# Shaping a minibinder against a cupin domain-containing protein

The target is a cupin domain-containing protein from an uncultured Microbacterium sp.

Target sequence: MRDDAPIAVTQARDRSLDLVPVVDEQIVRGQPRTGFTPVTTALGVEIGVWEMTSGAMTDVETDEVFVVVEGEGTVSVLVDGRPTESFPLAPGVVCRLTAGTTALWEIPHRLRKVYVTAAPPSP

Starting binder sequence: MTKMEYAYEFYKLVLKARKELKEEKGLEIVFSDQFLRGIYYLLGMVEDPSKYKAVAKKMIQLYKDGKAKTPKEGLDLMFEYLKNQ

Co-folded model of the target and the binder:
């Protein structure tokens, strides 16, 4: 990333990511992989790119806002292991995730999002 | 291997320790994408990320010693530990 440039740009839809398998205990179906890369830290937050491949997984969320930039799917709130409220995902969707929410992610092909979350500790 | 792949292997080592931590310390370590991200950032502080096994062993020991009880606490202590290296 060009952190020292007066203007820096990244194409989120095609940024290379190192994808790793979702661990078995989080898999609901298929063999999804996920990956992310930070793009920039600005305004007290980290902005990055995240992707999930085809499949379904559960996850426990942190405070985050994201915009879907490619693909489609569904994110659902799980209560006692059951989906309750479900939200379709498609390019342009803006979503806020609340820390501690257990979510079900169901992705038929792949989904890519730009995320905004708390900046990590500085090295 | 890439840094993300080292982070994933680190994460799996903590996952392997989960049963022992629950049985011996009563700890319920919740595994999540955010925990994996935290490990990725933790390895960003290590000069040689191929040494991830030693770093994971230290984190697991923090849980066994009762110094950390959650993914966040474990990560926070490990960040402080690595800063002082």
């Amino acid at each position: 990333m060009r952190d020292d440039a007066p203007i820096a740009v990244t194409q989120a839809r095609d940024r290379s990511l190192d994808l790793v398998p979702v661990v078995d205990e989080q898999i609901v179906r298929g063999q999804p992989r996920t990956g992310f890369t930070p793009v920039t830290t600005a305004l007290g937050v980290e902005i990055g790119v995240w992707e999930m491949t085809s499949g379904a997984m559960t996850d426990v969320e942190t405070d985050e806002v994201f915009v879907v930039v490619e693909g489609e799917g569904t994110v659902s709130v799980l209560v006692d292991g059951r989906p309750t409220e479900s939200f379709p995902l498609a390019p342009g969707v803006v979503c806020r995730l609340t820390a501690g929410t257990t979510a079900l992610w169901e992705i038929p092909h792949r989904l890519r999002k730009v995320y905004v979350t708390a900046a990590p500790p500085s090295p | 291997m890439t840094k993300m792949e080292y982070a994933y292997e680190f994460y799996k080592l903590v996952l392997k320790a989960r049963k022992e931590l629950k049985e011996e310390k009563g700890l319920e370590i919740v595994f999540s994408d955010q925990f994996l991200r935290g490990i990725y950032y933790l390895l960003g502080m290590v000069e040689d990320p191929s040494k991830y096994k030693a770093v994971a062993k230290k984190m697991i020991q923090l849980y066994k010693d009762g110094k950390a009880k959650t993914p966040k606490e474990g990560l926070d202590l490990m960040f402080e530990y690595l800063k002082n290296q």

Every structure and outcome here is a computational prediction, and none has been measured.

## The binder's first two helices and the loop between them

Q: Step 1 is Y11V/R37L. Binder Tyr11 rests on target Val23 and hydrogen-bonds to Gln26, while binder Arg37 lies against target Phe36 and Tyr115 and forms a salt bridge with Glu64. What do smaller, nonpolar side chains do here?

A: The pair comes out far behind in the prediction, and the starting design remains the parent sequence. The binder cannot be placed reliably on the target. Lost reach and polar bonding may be responsible, but the two replacements cannot be judged separately.

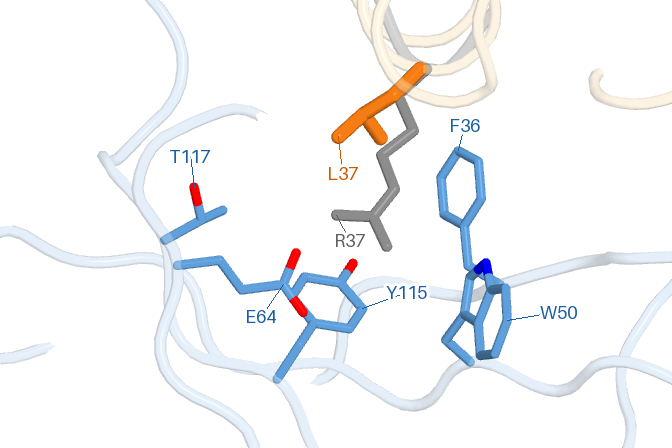
R37L near target Phe36, Glu64 and Tyr115, with the old side chain gray, the new one orange and target residues blue. Throughout, dashed lines are the polar contacts of just the one model drawn; the text follows the consensus of the predictions, so the two can differ.

Q: Binder Phe31, in the loop, only grazes target Glu25 and Gln26. How does F31K fare in step 2?

A: It comes out behind in the prediction and is dropped. Lysine packs against both target residues, but binder Arg18 loses its salt bridge to Glu25. The added positive charge may compete with that arginine, or the phenyl ring may help support the loop.

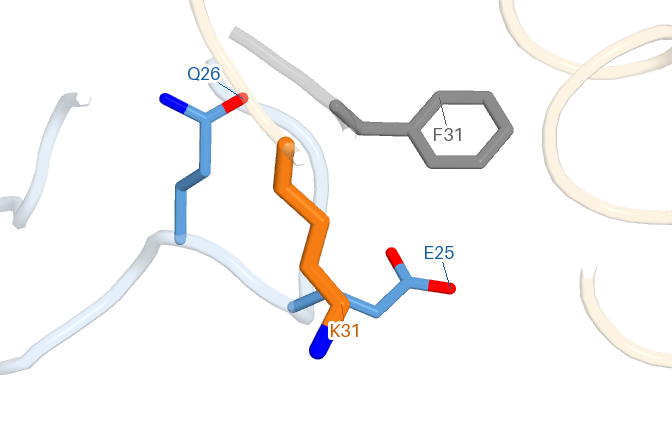
F31K beside target Glu25 and Gln26.

Q: Step 3 is L15N/L36A. Binder Leu15, in the first helix, packs against target Val23, and binder Leu36, in the second, brushes target Val20. What follows?

A: The prediction puts this variant behind the parent sequence. Asn15 hydrogen-bonds to target Glu25 but leaves Val23, and Ala36 has no lasting target contact. The new bond may not repay the nonpolar surface removed with the leucines.

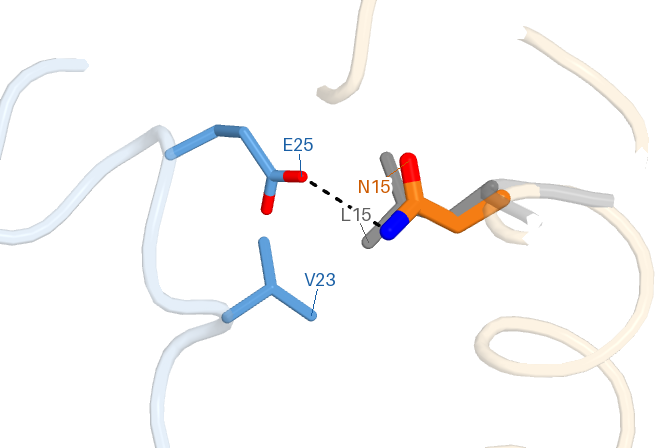
L15N beside target Val23 and Glu25.

## Around the target's proline-rich tail

Q: Binder Met45 leans on target Pro123, and binder Lys83 skims target Ser122. What does M45Y/K83D do in step 4?

A: It comes out about level in the prediction, so the parent sequence stays. Tyr45 keeps the contact with target Pro123, which Asp83 just reaches. This edge of the interface seems tolerant, even of a reversed charge.

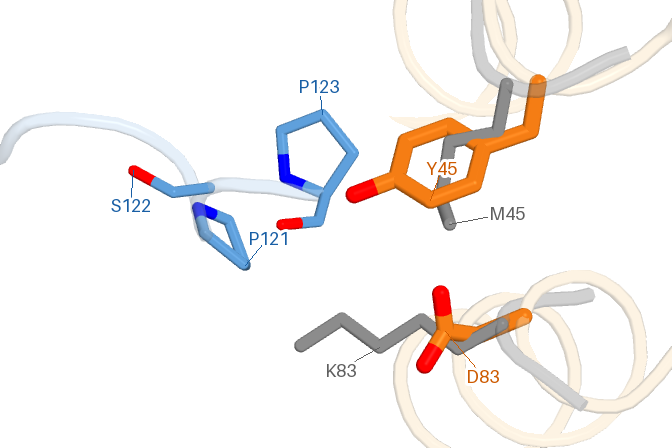
M45Y/K83D beside target Pro121, Ser122 and Pro123.

Q: Binder Tyr41, in the second helix, packs against target Phe36, Pro38 and Pro120 and hydrogen-bonds to Glu46. Where does Y41V land in step 5?

A: Behind in the prediction, and it is set aside. Valine retains only the Pro120 contact. It is probably too short to replace the ring's packing, and it cannot make the hydroxyl's bond.

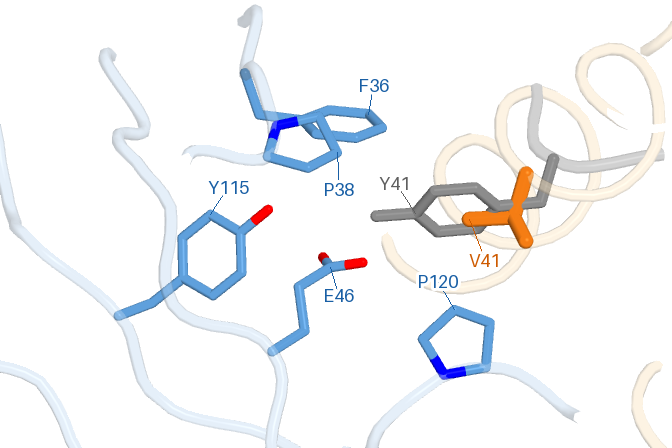
Y41V among target Phe36, Pro38, Glu46 and Pro120.

Q: Step 6 is E5F/F79L. Binder Glu5 hardly reaches target Val20, while binder Phe79, in the fourth helix, sits on target Pro121. What is the effect?

A: The prediction shows little change, and neither replacement is kept. Phe5 packs on target Asp18 and Val20, while Leu79 loses steady contact. Binder Arg37 also trades its salt bridge with target Glu64 for a hydrogen bond to Tyr115. Gains and losses may cancel, or both sites may matter little.

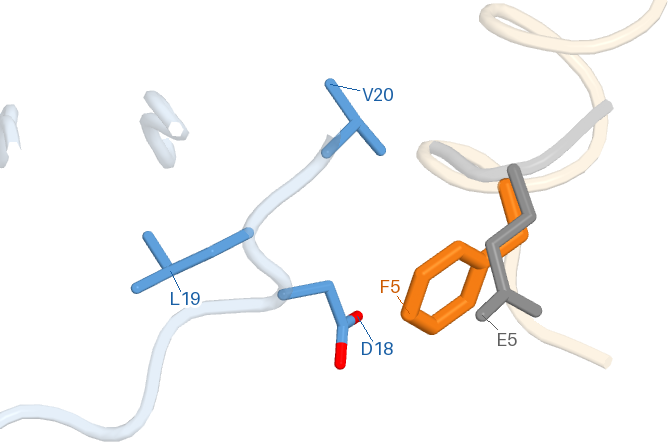
E5F beside target Asp18, Leu19 and Val20.

## Target residues 18 to 26 and the strands around Phe36

Q: Binder Tyr8 covers target Val20 and Pro21, and binder Arg37 contacts target Phe36, Tyr115 and Glu64. What happens with Y8W/R37L in step 7?

A: The variant falls far behind in the prediction and is discarded, with no dependable binding arrangement. R37L is shared with step 1, which casts suspicion on losing the arginine, although the bulkier Trp8 could also contribute.

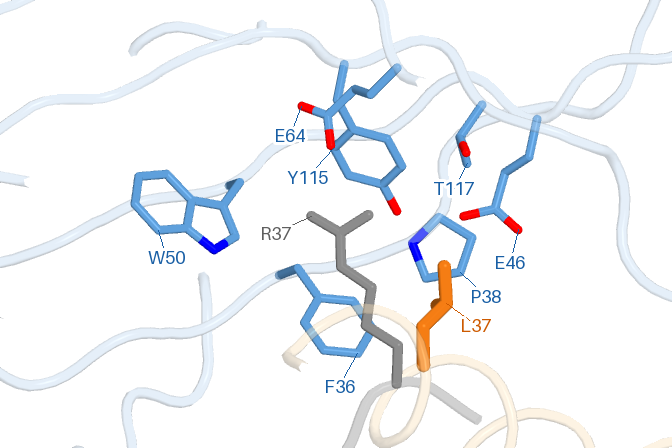
R37L near target Phe36, Glu46, Glu64 and Tyr115.

Q: Step 8 is L15Y alone, where the binder's leucine rests on target Val23. How does an aromatic ring compare?

A: It comes out ahead in the prediction and becomes the parent sequence. Tyr15 keeps Val23, adds packing on target Glu25 and hydrogen-bonds to that residue's backbone. A ring tipped with a hydroxyl plausibly suits this meeting of nonpolar and polar surface. Elsewhere, binder Thr2 gains a hydrogen bond to target Asp18, and binder Arg37 lets go of target Glu64, so that particular salt bridge appears dispensable.

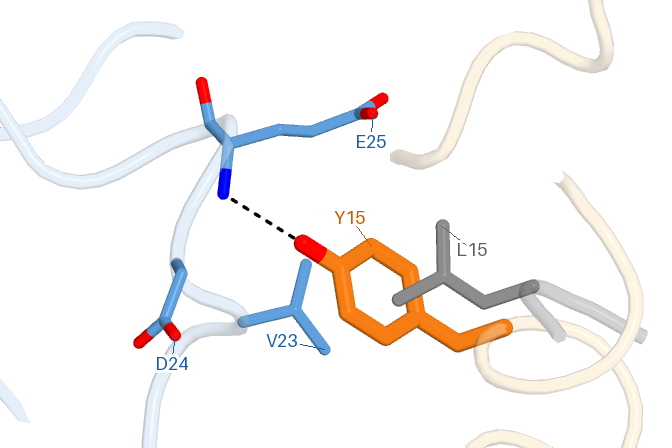
L15Y beside target Val23, Asp24 and Glu25.

Q: Binder Leu36 brushes target Val20, and binder Arg37 now packs on target Phe36 and Tyr115. What does the chemically conservative L36V/R37K do in step 9?

A: The prediction leaves it far behind the parent sequence. Val36 makes no steady contact, and Lys37 keeps only target Phe36. Binder Tyr15 loses target Val23 and its hydrogen bond, and binder Arg18 loses its salt bridge. Positive charge alone may not substitute for arginine's flat guanidinium group, though valine, a poorer helix former than leucine, could share the blame.

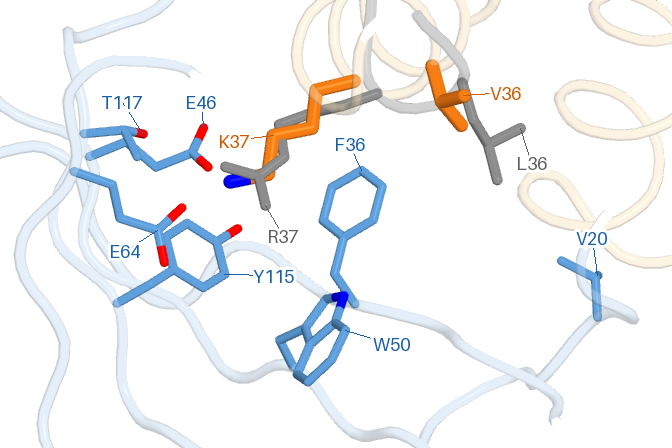
L36V/R37K near target Val20, Phe36 and Tyr115.

Q: Binder Tyr15 spans target Val23 and Glu25 and bonds to the latter's backbone. What comes of Y15M in step 10?

A: Methionine comes out behind in the prediction, so tyrosine stays. Met15 touches only Glu25, and hydrogen bonds from binder Thr2 and Tyr8 also disappear. A flexible chain without a hydroxyl probably holds this patch less firmly than tyrosine does.

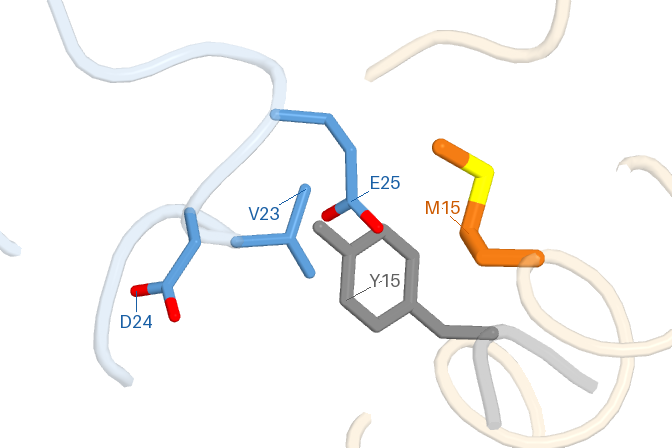
Y15M beside target Val23, Asp24 and Glu25.

Q: Step 11 is R18F/F31Y. Binder Arg18 forms a salt bridge with target Glu25, and binder Phe31 lightly touches target Val23, Glu25 and Gln26. How does the pair do?

A: It ends up behind in the prediction and is not kept. Phe18 finds no steady partner, while Tyr31 packs on target Glu25 and Gln26. Binder Lys19 takes over the salt bridge, but binder Tyr15 loses its hydrogen bond and its hold on target Val23. That disturbance may explain the result, and either replacement could cause it.

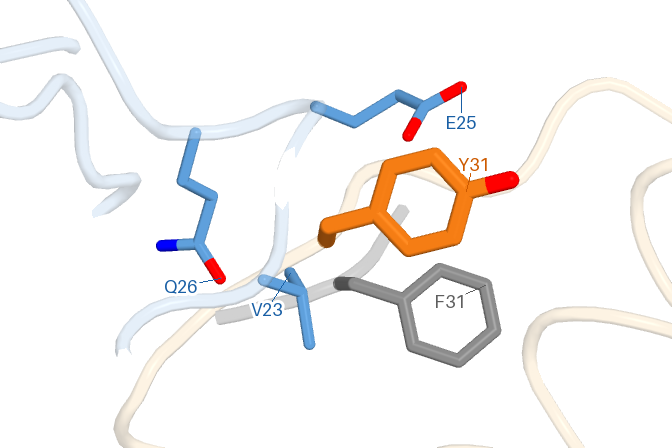
F31Y beside target Val23, Glu25 and Gln26.

Q: Binder Met4 lies against target Asp18 and Phe36, and binder Phe31 skims target Val23, Glu25 and Gln26. What does M4W/F31H bring in step 12?

A: This pair comes out far behind in the prediction and is dropped. Trp4 keeps methionine's partners, and His31 packs on target Val23 and Gln26. Binder Thr2 stops packing on target Asp18, and binder Tyr15 loses its hydrogen bond. These modest changes do not explain so large a setback.

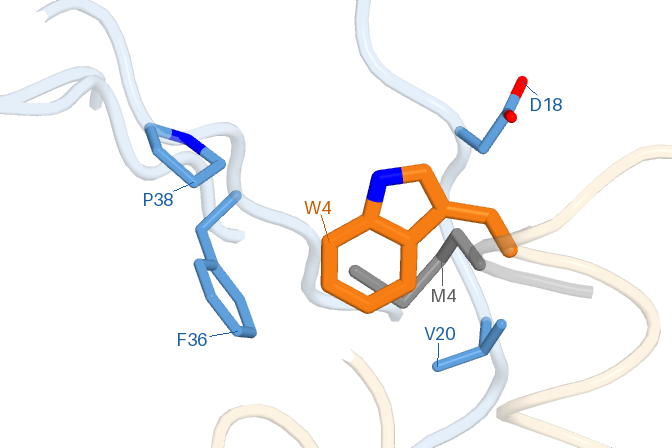
M4W near target Asp18, Val20, Phe36 and Pro38.

Q: Binder Tyr41 hydrogen-bonds to target Glu46 amid Phe36, Pro38 and Pro120. How does a positive charge fare there, with Y41K in step 13?

A: The prediction places it behind the parent sequence. Lys41 forms a salt bridge with Glu46 and keeps Phe36, but leaves both prolines. Binder Tyr8 and Tyr15 also lose contacts. The site seems to value nonpolar packing over an ion pair.

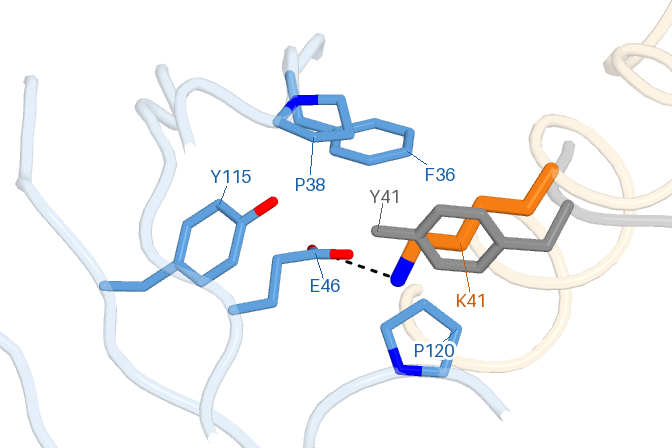
Y41K among target Phe36, Pro38, Glu46 and Pro120.

Q: Step 14 is Y15E/Y41P. Binder Tyr15 holds target Val23 and Glu25, and binder Tyr41 contacts target Phe36, Pro38, Glu46 and Pro120. What happens when both are replaced?

A: The design lands far behind in the prediction, with no trustworthy placement on the target, and is discarded. Glu15 may be repelled by target Glu25, and Pro41 probably distorts the binder's second helix. Either could be enough.

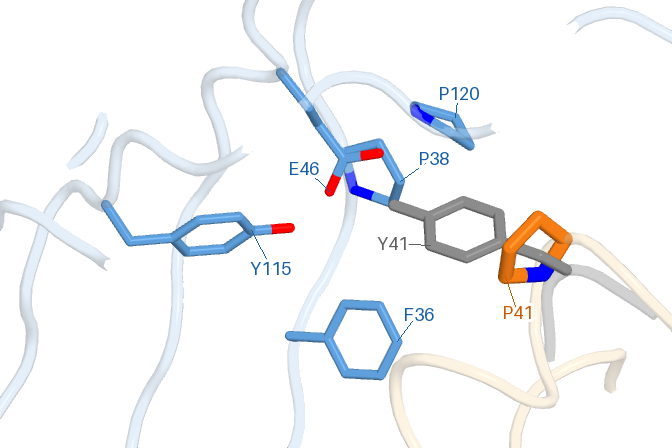
Y41P near target Phe36, Pro38, Glu46 and Pro120.

Q: Step 15 is Y15A/D33Q. Binder Tyr15 contacts target Val23 and Glu25. Binder Asp33, at the start of the second helix, hydrogen-bonds to target Trp50 and makes a backbone hydrogen bond with target Asp59, whose negative charge lies close by. What is the result?

A: The pair comes out ahead in the prediction, and both replacements enter the parent sequence. Ala15 only grazes target Glu25. Gln33 keeps aspartate's bonds, adds one to target Thr34 and packs against Thr34, Trp50, Met57 and Asp59. Binder Tyr8 and Phe31 also settle onto target Val23 and Gln26, respectively. Longer reach and relief from charge repulsion at position 33 are a likely explanation, though neither replacement is tested alone.

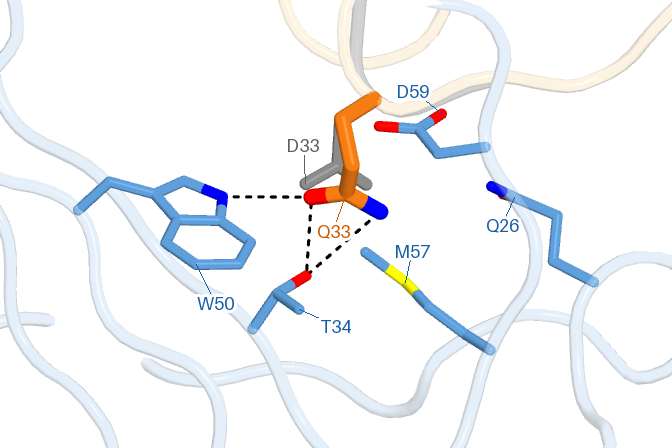
D33Q among target Thr34, Trp50, Met57 and Asp59.

Q: Binder Tyr11 packs on target Val23 and bonds to Gln26, while binder Tyr41 packs on target Phe36 and Pro120 and bonds to Glu46. What does Y11L/Y41I do in step 16?

A: It moves ahead in the prediction and becomes the parent sequence. Both hydrogen bonds vanish, leaving Leu11 on target Val23 and Ile41 on target Pro120, while binder Phe31 closes onto Val23. The contacts do not readily explain the gain, since valine at 41 also touched only Pro120 and fell behind. Isoleucine's extra carbon, Leu11 or the changed surroundings could each matter.

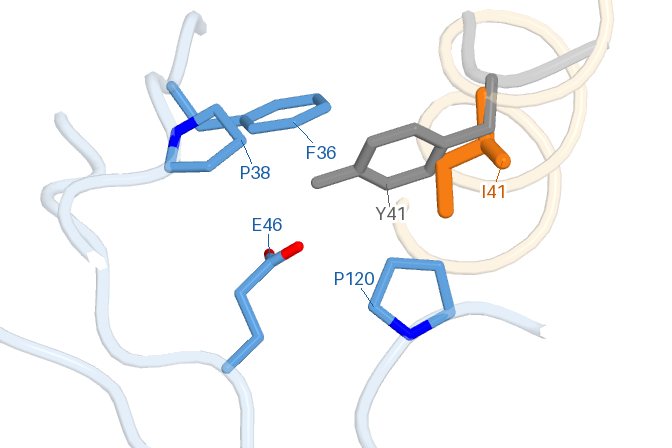
Y41I near target Phe36, Pro38, Glu46 and Pro120.

## The binder's fourth helix

Q: Binder Phe79 rests on target Pro121. What does F79I do in step 17?

A: It comes out roughly even in the prediction, and phenylalanine stays. Ile79 has no lasting target contact. As in step 6, losing the ring costs little, suggesting that this contact is peripheral.

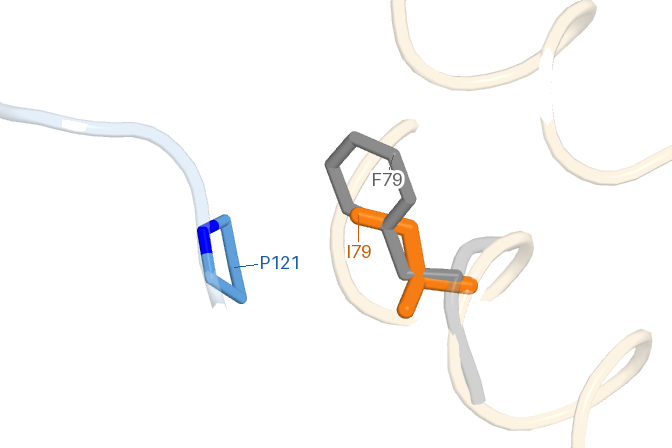
F79I beside target Pro121.

## The whole interface

The best design is the one from step 16, carrying Y11L/L15A/D33Q/Y41I. It comes out far ahead of the starting design in the prediction, with a confidently modelled interface.

Final binder sequence: MTKMEYAYEFLKLVAKARKELKEEKGLEIVFSQQFLRGIYILLGMVEDPSKYKAVAKKMIQLYKDGKAKTPKEGLDLMFEYLKNQ

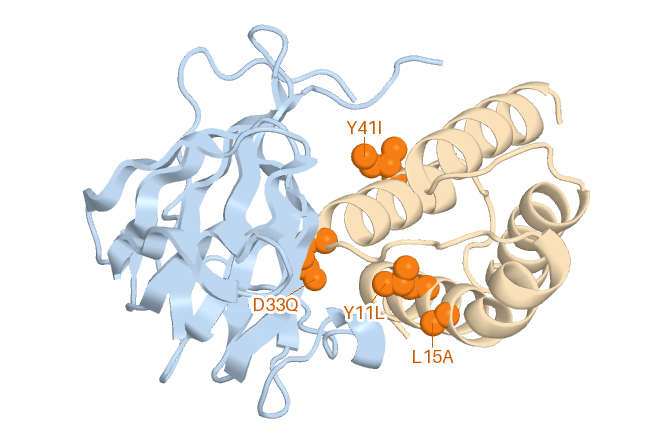
The final complex, with the target pale blue, the binder pale orange and side chains that differ from the start as orange spheres.

Q: What does this target want from a binder?

A: The predictions favor a second helix that lies along the target's strands. Binder position 33 suits a long, neutral, polar side chain such as glutamine, bonding to target Thr34 and Trp50. Binder Arg37 packs on target Phe36 and, in the final model, pairs with Glu46 and bonds to the Ala118 backbone. Every variant lacking it falls far behind, although each carries a second replacement. Binder Tyr40 covers target Phe36 and Pro38, and position 41 accepts tyrosine or, alongside Leu11, isoleucine against target Pro120.

The predictions also favor nonpolar cover for target Val20, Pro21 and Val23, supplied by binder Met4, Tyr8, Leu11 and Phe31, with binder Arg18 beside target Glu25. At binder position 15, tyrosine does better than leucine or methionine, yet alanine serves when paired with Gln33. Binder positions 45, 79 and 83, by the target's tail, appear forgiving.

The predictions argue against replacing binder Arg37 or Phe31, against valine or lysine at 41, and, less directly, against proline in the second helix or acidic side chains facing target Glu25 and Asp59.